Client: The target is a polyketide cyclase/dehydrase: MTRTCTASSVAPAETLWALVARPDRWSTWAPHVRGAWGLGSPEVEAGRRGAVRLLGVLPVPARIDAVEPGRSWAWIVGPVHLVHAVEPAPGGCVVSMTLDAPAPVEAAYGPVVALFTRRLAEVAAR

The starting minibinder is: MTAKEKFQKRVRKMIETAVEIFKKIAMDKKPGLTKEEVEEAVYGFQNLLNMIFRAQLKDKDFVKELEKELKKKMEKALEEILNS

In silico complex, binder last:
């Protein structure tokens, strides 16, 4: 099941990129993410294999698929494939998150991703 | 306190923190969400956390306790978000 969530921001694309592409920033807008390792620093790096802690004891394995610096990147974390993209636009940018996951996971996580996409676009403009 | 009890207390604290941050994010009405969108996000976050509990915690009785506690926390969070 695939869902794309988008939001417009008056913030520069570079600001949105820093929030989505830097693992140490993720917990500020995705509260269920409590740590990340081995995915790149300061930004995600293509081909890295690492892990994410999702409120549990055991890390969930994750793999960075592709990175187009300043524009988009994609990864697999557990059963979820996510694509993050930022596109400059007049007056700011457009941020998107594309979720592809098994139907029950998409049904639970999709509305959460939509909320976080909108929140990220607004917080970045502050 | 036993090692098991210390671990379980830490897990509960992490959940409490995550729910409070989620609530703050949702209560900021600048995104312009409808009531239905708020409800879907709240139930989605609850289900997401329950899936994480089931996948990462081996103690089934502890998981059942967390699910019950989370349901109550998310019901209260929904009320607070909608009334904010």
């Amino acid at each position: 099941m695939t869902r794309t969530c988008t939001a417009s921001s008056v913030a520069p694309a570079e600001t949105l990129w820093a929030l989505v592409a830097r693992p140490d920033r993720w917990s500020t807008w995705a509260p269920h993410v409590r740590g990340a390792w081995g995915l790149g620093s300061p930004e995600v790096e293509a081909g890295r294999r690492g892990a994410v802690r999702l409120l549990g004891v055991l890390p969930v394995p994750a793999r960075i698929d592709a990175v187009e610096p300043g524009r988009s990147w994609a990864w697999i974390v557990g059963p979820v494939h996510l694509v993050h993209a930022v596109e400059p636009a007049p007056g700011g940018c457009v941020v998107s998150m594309t979720l592809d996951a098994p139907a029950p996971v998409e049904a639970a996580y999709g509305p959460v991703v939509a909320l976080f996409t909108r929140r990220l676009a607004e917080v970045a403009a502050r | 306190m036993t090692a098991k009890e210390k671990f379980q207390k830490r897990v509960r604290k992490m959940i409490e923190t995550a729910v409070e941050i989620f609530k703050k994010i949702a209560m900021d009405k600048k995104p312009g969400l409808t009531k239905e969108e708020v409800e879907e996000a709240v139930y989605g976050f609850q289900n997401l956390l329950n899936m994480i509990f089931r996948a990462q915690l081996k103690d089934k009785d502890f998981v059942k306790e967390l699910e019950k506690e989370l349901k109550k926390k998310m019901e209260k969070a929904l009320e607070e978000i909608l009334n904010s």

Consultant: The structures and binding effects discussed here are all computed, not measured.

Client: Is binding lost with Asn47→Tyr in the binder?

Consultant: Yes, predicted binding declines. On helix 2, Asn47 only grazes target Ala108, while tyrosine rests against both Val105 and Ala108. However, binder Phe7 and Ile25 lose contact with target Val57 and Phe116 respectively, which may outweigh the gain. The starting design remains our template.

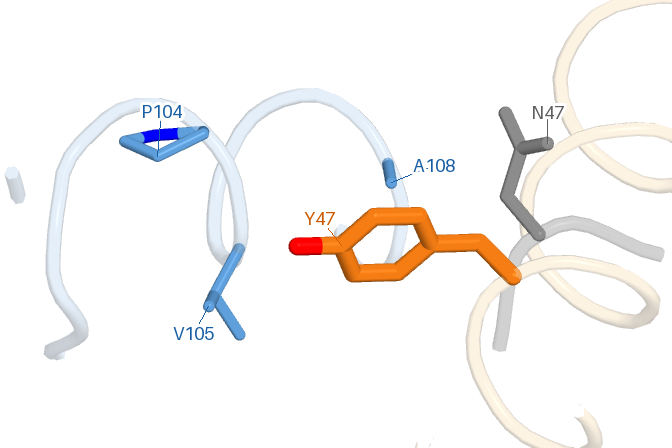
Asn47→Tyr near target Val105 and Ala108, with the old side chain gray, the new one orange and target residues blue. Only one of the repeated predictions is pictured each time, with dashes for its possible hydrogen bonds; only those that persist from model to model count as bonds in the text.

Client: Does Met14→Gly compromise recognition of the target?

Consultant: No, predicted recognition improves greatly. Met14, on helix 1, lies against target Leu55; glycine instead makes a backbone hydrogen bond to target Arg34. Removing the side chain probably lets the helix settle closer. This mutant becomes the template.

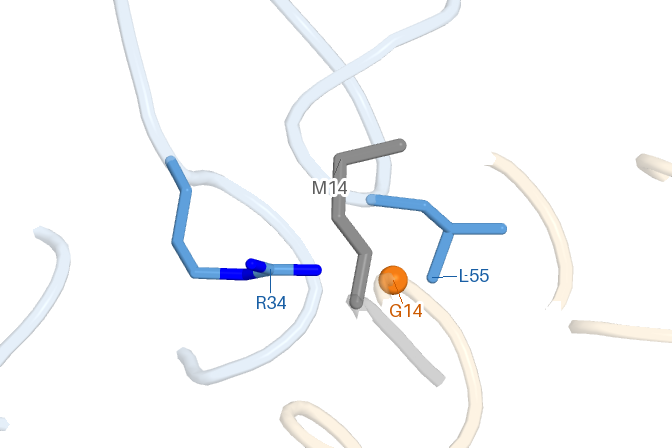
Met14→Gly beside target Arg34 and Leu55.

Client: Would you expect Ile25→Asp to loosen the binder's hold?

Consultant: Yes, the modelled hold loosens sharply. Ile25 nestles among target Pro31, Leu115 and Arg119, and the mutant has no reliable bound arrangement. Burying a carboxylate in this largely nonpolar patch probably costs more than the arginine could repay.

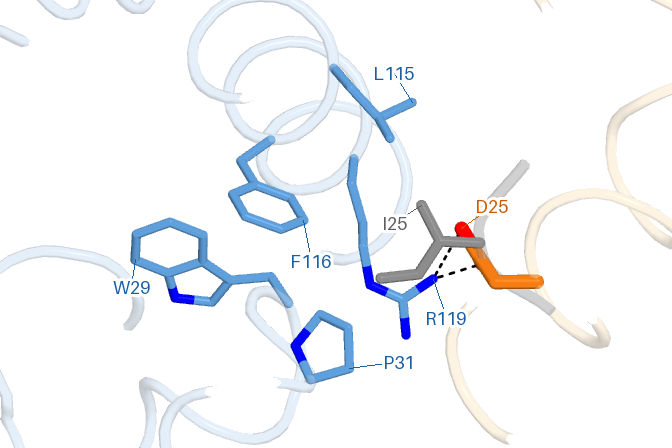
Ile25→Asp among target Pro31, Leu115, Phe116 and Arg119.

Client: If the Gly14→Trp mutant were made, would it lose grip?

Consultant: Yes, its grip is predicted to loosen greatly. Tryptophan reaches target Leu55, Gly56 and Val57 but forfeits the hydrogen bond to Arg34. Binder Phe45 also leaves target Pro31 and His32, suggesting that the bulky ring props the interface open.

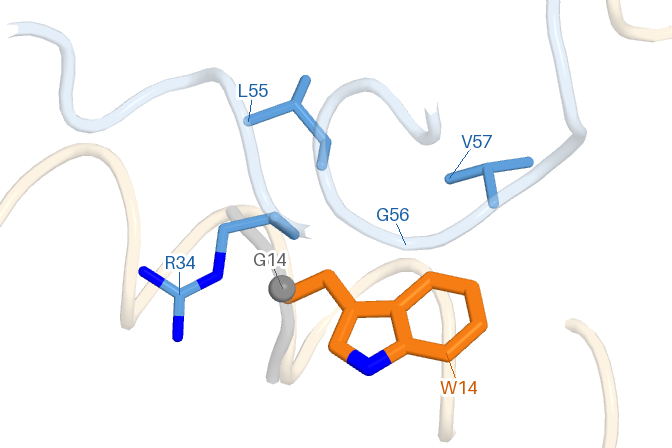
Gly14→Trp with target Arg34, Leu55, Gly56 and Val57.

Client: Say whether Ala41→Glu hurts or helps binding.

Consultant: It hurts predicted binding badly. Ala41, on helix 2, sits against target Leu115. Glutamate keeps that contact and forms a salt bridge with target Arg119, but also approaches the negative Glu122. Binder Phe22 and Ile25 both come off Leu115, so the charge seems to disrupt a hydrophobic cluster.

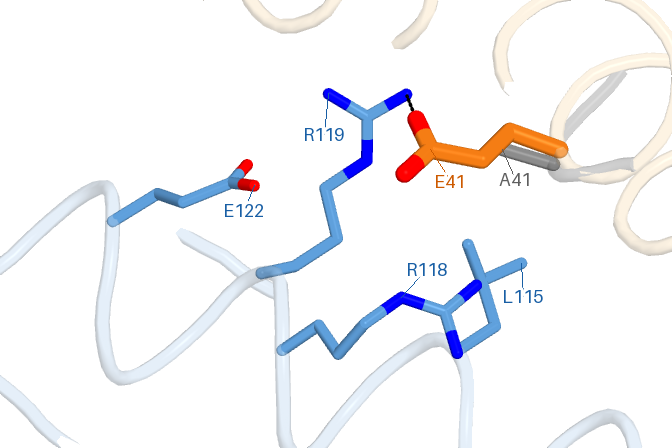
Ala41→Glu near target Leu115, Arg119 and Glu122, with the old binder overlaid on the new pose.

Client: Is binding lost with Lys30→Asn?

Consultant: Yes, computed binding declines steeply. Lys30, at the end of helix 1, only brushes target Glu122, yet the mutant cannot be placed with confidence. Losing a charge attraction may contribute, but so light a contact hardly explains the drop.

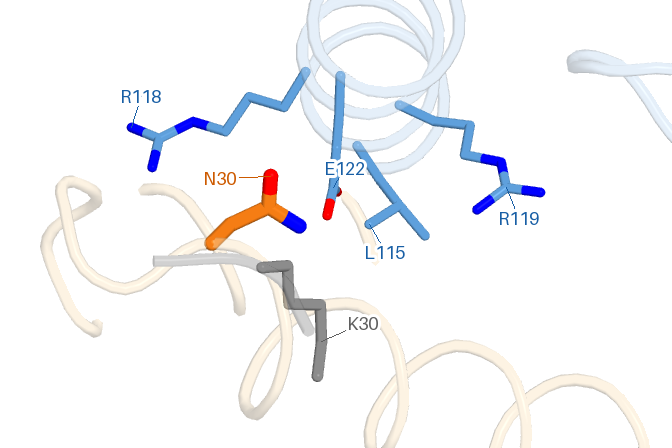
Lys30→Asn overlaid on the template's pose, near target Arg118, Arg119 and Glu122.

Client: Does Lys30→Leu compromise recognition?

Consultant: Yes, predicted recognition is severely compromised, again without a trustworthy pose. Leucine suits helices and can mimic lysine's hydrocarbon stem, so those properties alone appear insufficient near target Glu122.

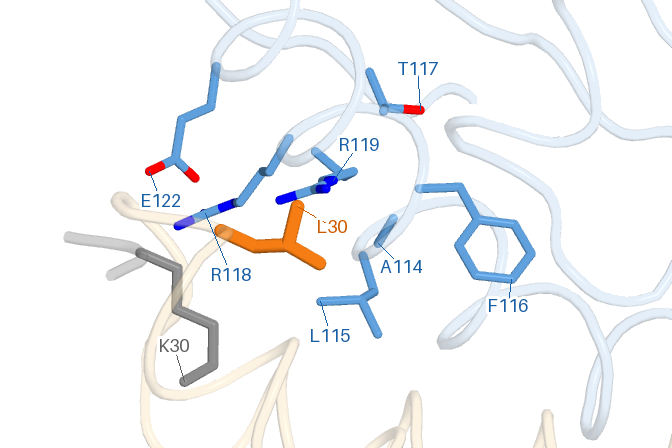
Lys30→Leu overlaid on the template's pose, near target Leu115, Arg118, Arg119 and Glu122.

Client: Would you expect Lys30→Asp to loosen the hold?

Consultant: Yes, I'd expect a far looser hold. Aspartate could repel target Glu122 where lysine attracts it, though the mutant's placement is too uncertain to tell. All three replacements remove a positive charge, which may be what matters here.

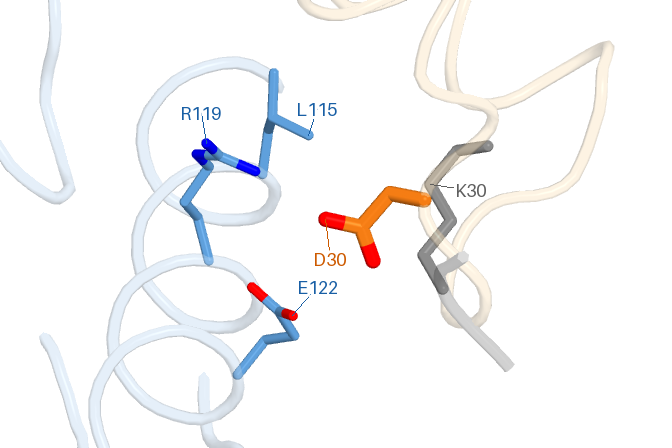
Lys30→Asp with target Leu115, Arg119 and Glu122.

Client: If a mutant combined Gly14→Met and Asp28→Gln, would it lose grip?

Consultant: Yes, its modelled grip would be much weaker. Methionine contacts target Leu55, Gly56 and Val57 but loses the bond to Arg34. Glutamine relieves Asp28's like-charge approach to target Glu122, yet reduces its salt bridge with Arg119 to a hydrogen bond. The earlier comparison at position 14 implicates methionine; glutamine's share is unclear.

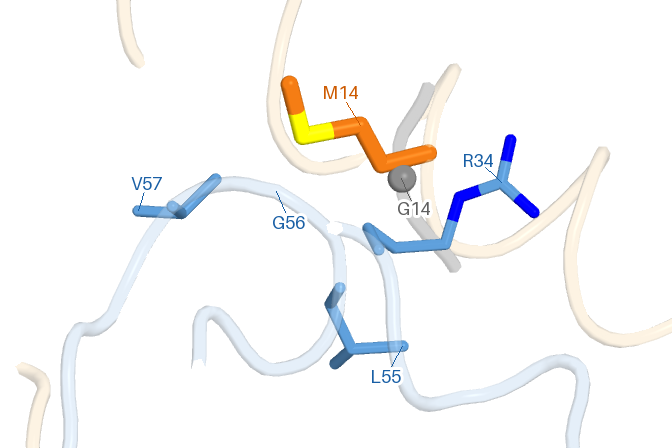
Gly14→Met with target Arg34, Leu55, Gly56 and Val57.

Client: Say whether Ile21→Gly with Leu48→Thr hurts or helps.

Consultant: The pair helps predicted binding. Ile21 leans on target Pro31, which glycine scarcely reaches, while threonine keeps leucine's contact with target Tyr109. Binder Ala18 gains target His32, although binder Thr17 and Phe45 lose Arg34 and Pro31 respectively. Smaller side chains may let the helices reseat, but neither mutation can be credited alone. Both enter the template.

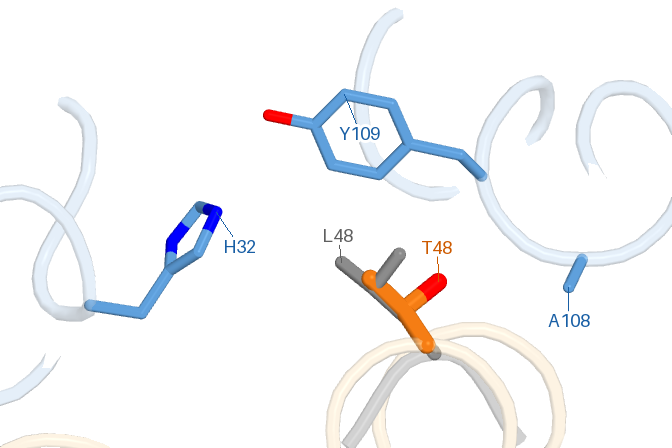
Leu48→Thr beside target His32, Ala108 and Tyr109.

Client: Is binding lost with Ala18→Leu?

Consultant: Yes, predicted binding declines. Leucine retains alanine's contact with target His32 and adds Leu55. Further along helix 1, however, binder Phe22 and Ile25 both part from target Phe116. The extra bulk may shift the helix, costing more than new contacts elsewhere return.

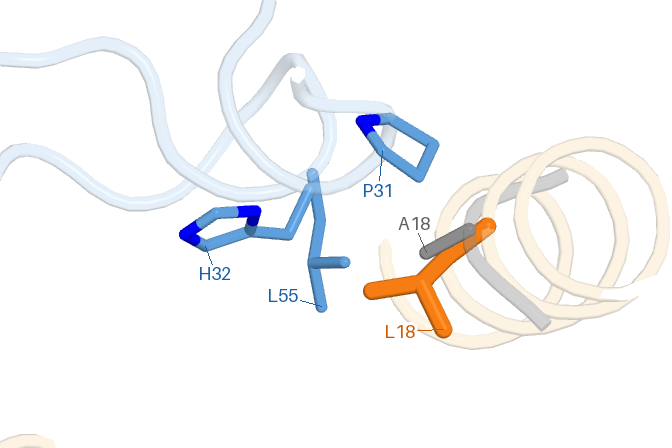
Ala18→Leu near target Pro31, His32 and Leu55.

Client: Does Gly44→Met compromise recognition?

Consultant: Yes, computed recognition suffers greatly. Gly44, on helix 2, skims target Ala108 and Val112. Methionine presses on target Ala108 and Pro111, while binder Glu40 loses Pro111 and binder Phe22 loses Phe116. There is probably too little room for a long side chain.

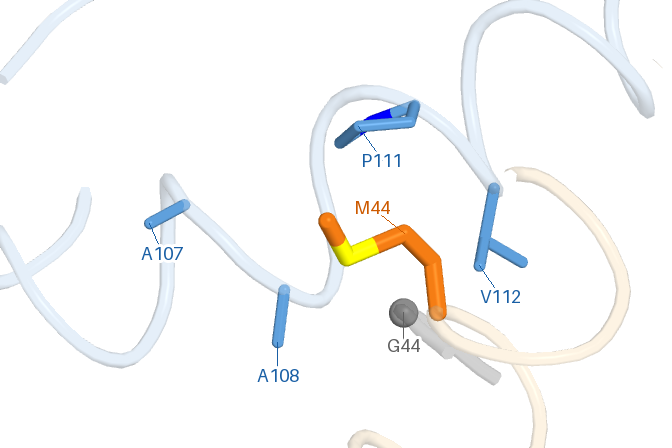
Gly44→Met facing target Ala108, Pro111 and Val112.

Client: Would you expect Phe45→Trp with Met51→His to loosen the hold?

Consultant: Yes, it is predicted to loosen. Tryptophan keeps phenylalanine's contacts with target His32, Val112 and Phe116 and adds Pro31, but binder Phe22 loses Phe116. Met51 covers target Pro104 and Val105, whereas the more polar histidine hardly reaches Val105. Crowding, lost hydrophobic contact or both could be responsible.

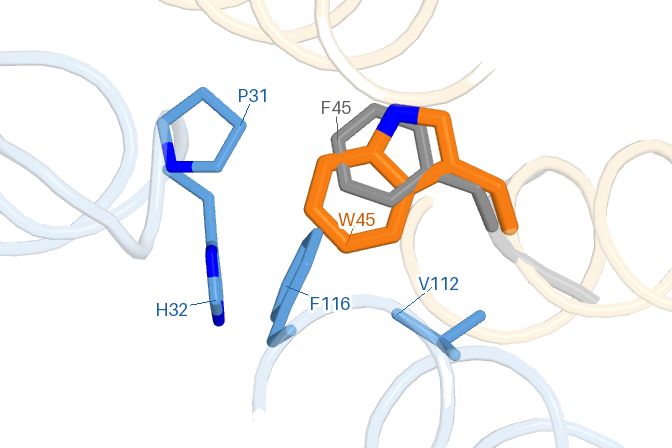
Phe45→Trp among target Pro31, His32, Val112 and Phe116.

Client: If a mutant carried Gly14→Ile and Ile25→Val, would it lose grip?

Consultant: Yes, its predicted grip would slacken drastically. Valine keeps all of Ile25's partners. Gly14 now only skirts target Leu55, and isoleucine there pushes against Leu55 and Gly56, while binder Phe7, Arg10 and Ala18 lose contacts. Bulk at position 14 is the likelier cause, given the earlier mutants, though valine may contribute.

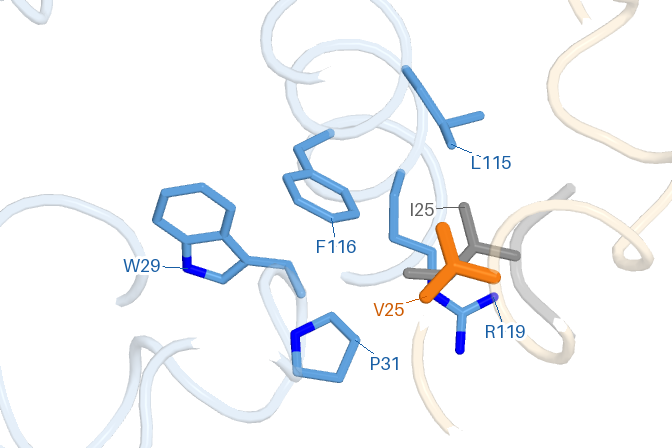
Ile25→Val among target Pro31, Leu115, Phe116 and Arg119.

Client: Say whether Lys29→Glu hurts or helps.

Consultant: It helps, by prediction. Lys29, late in helix 1, touches target Leu115. Glutamate keeps that contact, lies along target Arg118 and forms a salt bridge with it. That attraction apparently outweighs its closeness to target Glu122. This mutant becomes the template.

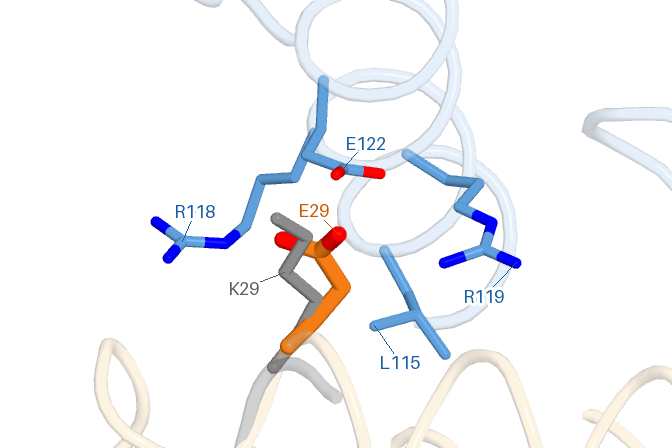
Lys29→Glu with target Leu115, Arg118 and Glu122.

Client: Is binding lost with Arg10→Lys?

Consultant: No, predicted binding is essentially preserved. Both long, positive side chains rest on target Val57, presumably through their hydrocarbon stems. The template keeps Arg10.

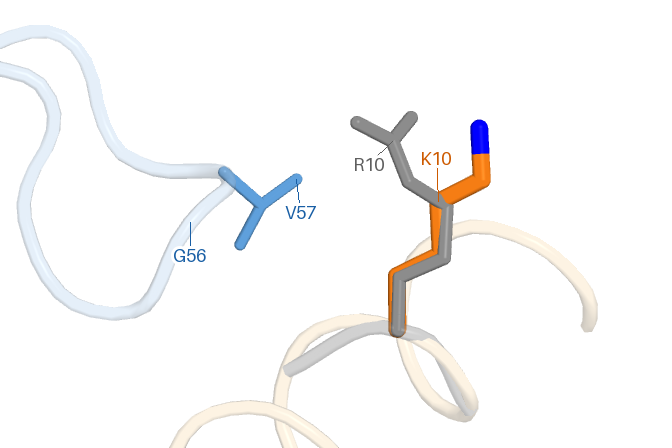
Arg10→Lys beside target Gly56 and Val57.

Client: Which design comes out best overall?

Consultant: The one carrying Met14→Gly, Ile21→Gly, Lys29→Glu and Leu48→Thr. Its interface is modelled with confidence, and it is predicted to bind far better than the start.

Its sequence is: MTAKEKFQKRVRKGIETAVEGFKKIAMDEKPGLTKEEVEEAVYGFQNTLNMIFRAQLKDKDFVKELEKELKKKMEKALEEILNS

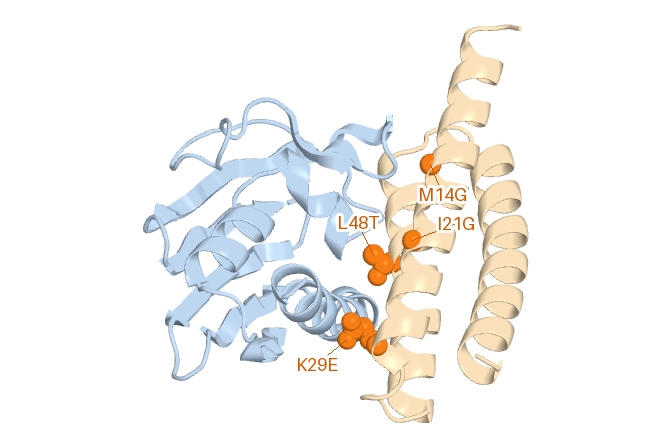
The whole final complex, with the target pale blue, the binder pale orange and side chains that differ from the start as orange spheres.

Client: What does this target want from a binder?

Consultant: The predictions favor a hydrophobic center, with binder Phe22, Ile25, Ala41 and Phe45 covering target Pro31, His32, Val112, Leu115 and Phe116, and binder Met51 extending to target Pro104 and Val105. At the edge, they favor acidic binder residues: Asp28 pairs with target Arg119 and Arg126, and Glu29 with target Arg118. Binder position 30 does best as lysine, for less certain reasons.

They also favor small residues where the binder comes close: glycine at 14 and 44, alanine at 18 and, as a pair, Gly21 and Thr48. They argue against acidic residues at 25 or 41, and against bulk at 14, 18, 44 or 47, where larger side chains gain local contacts while others across the interface are lost.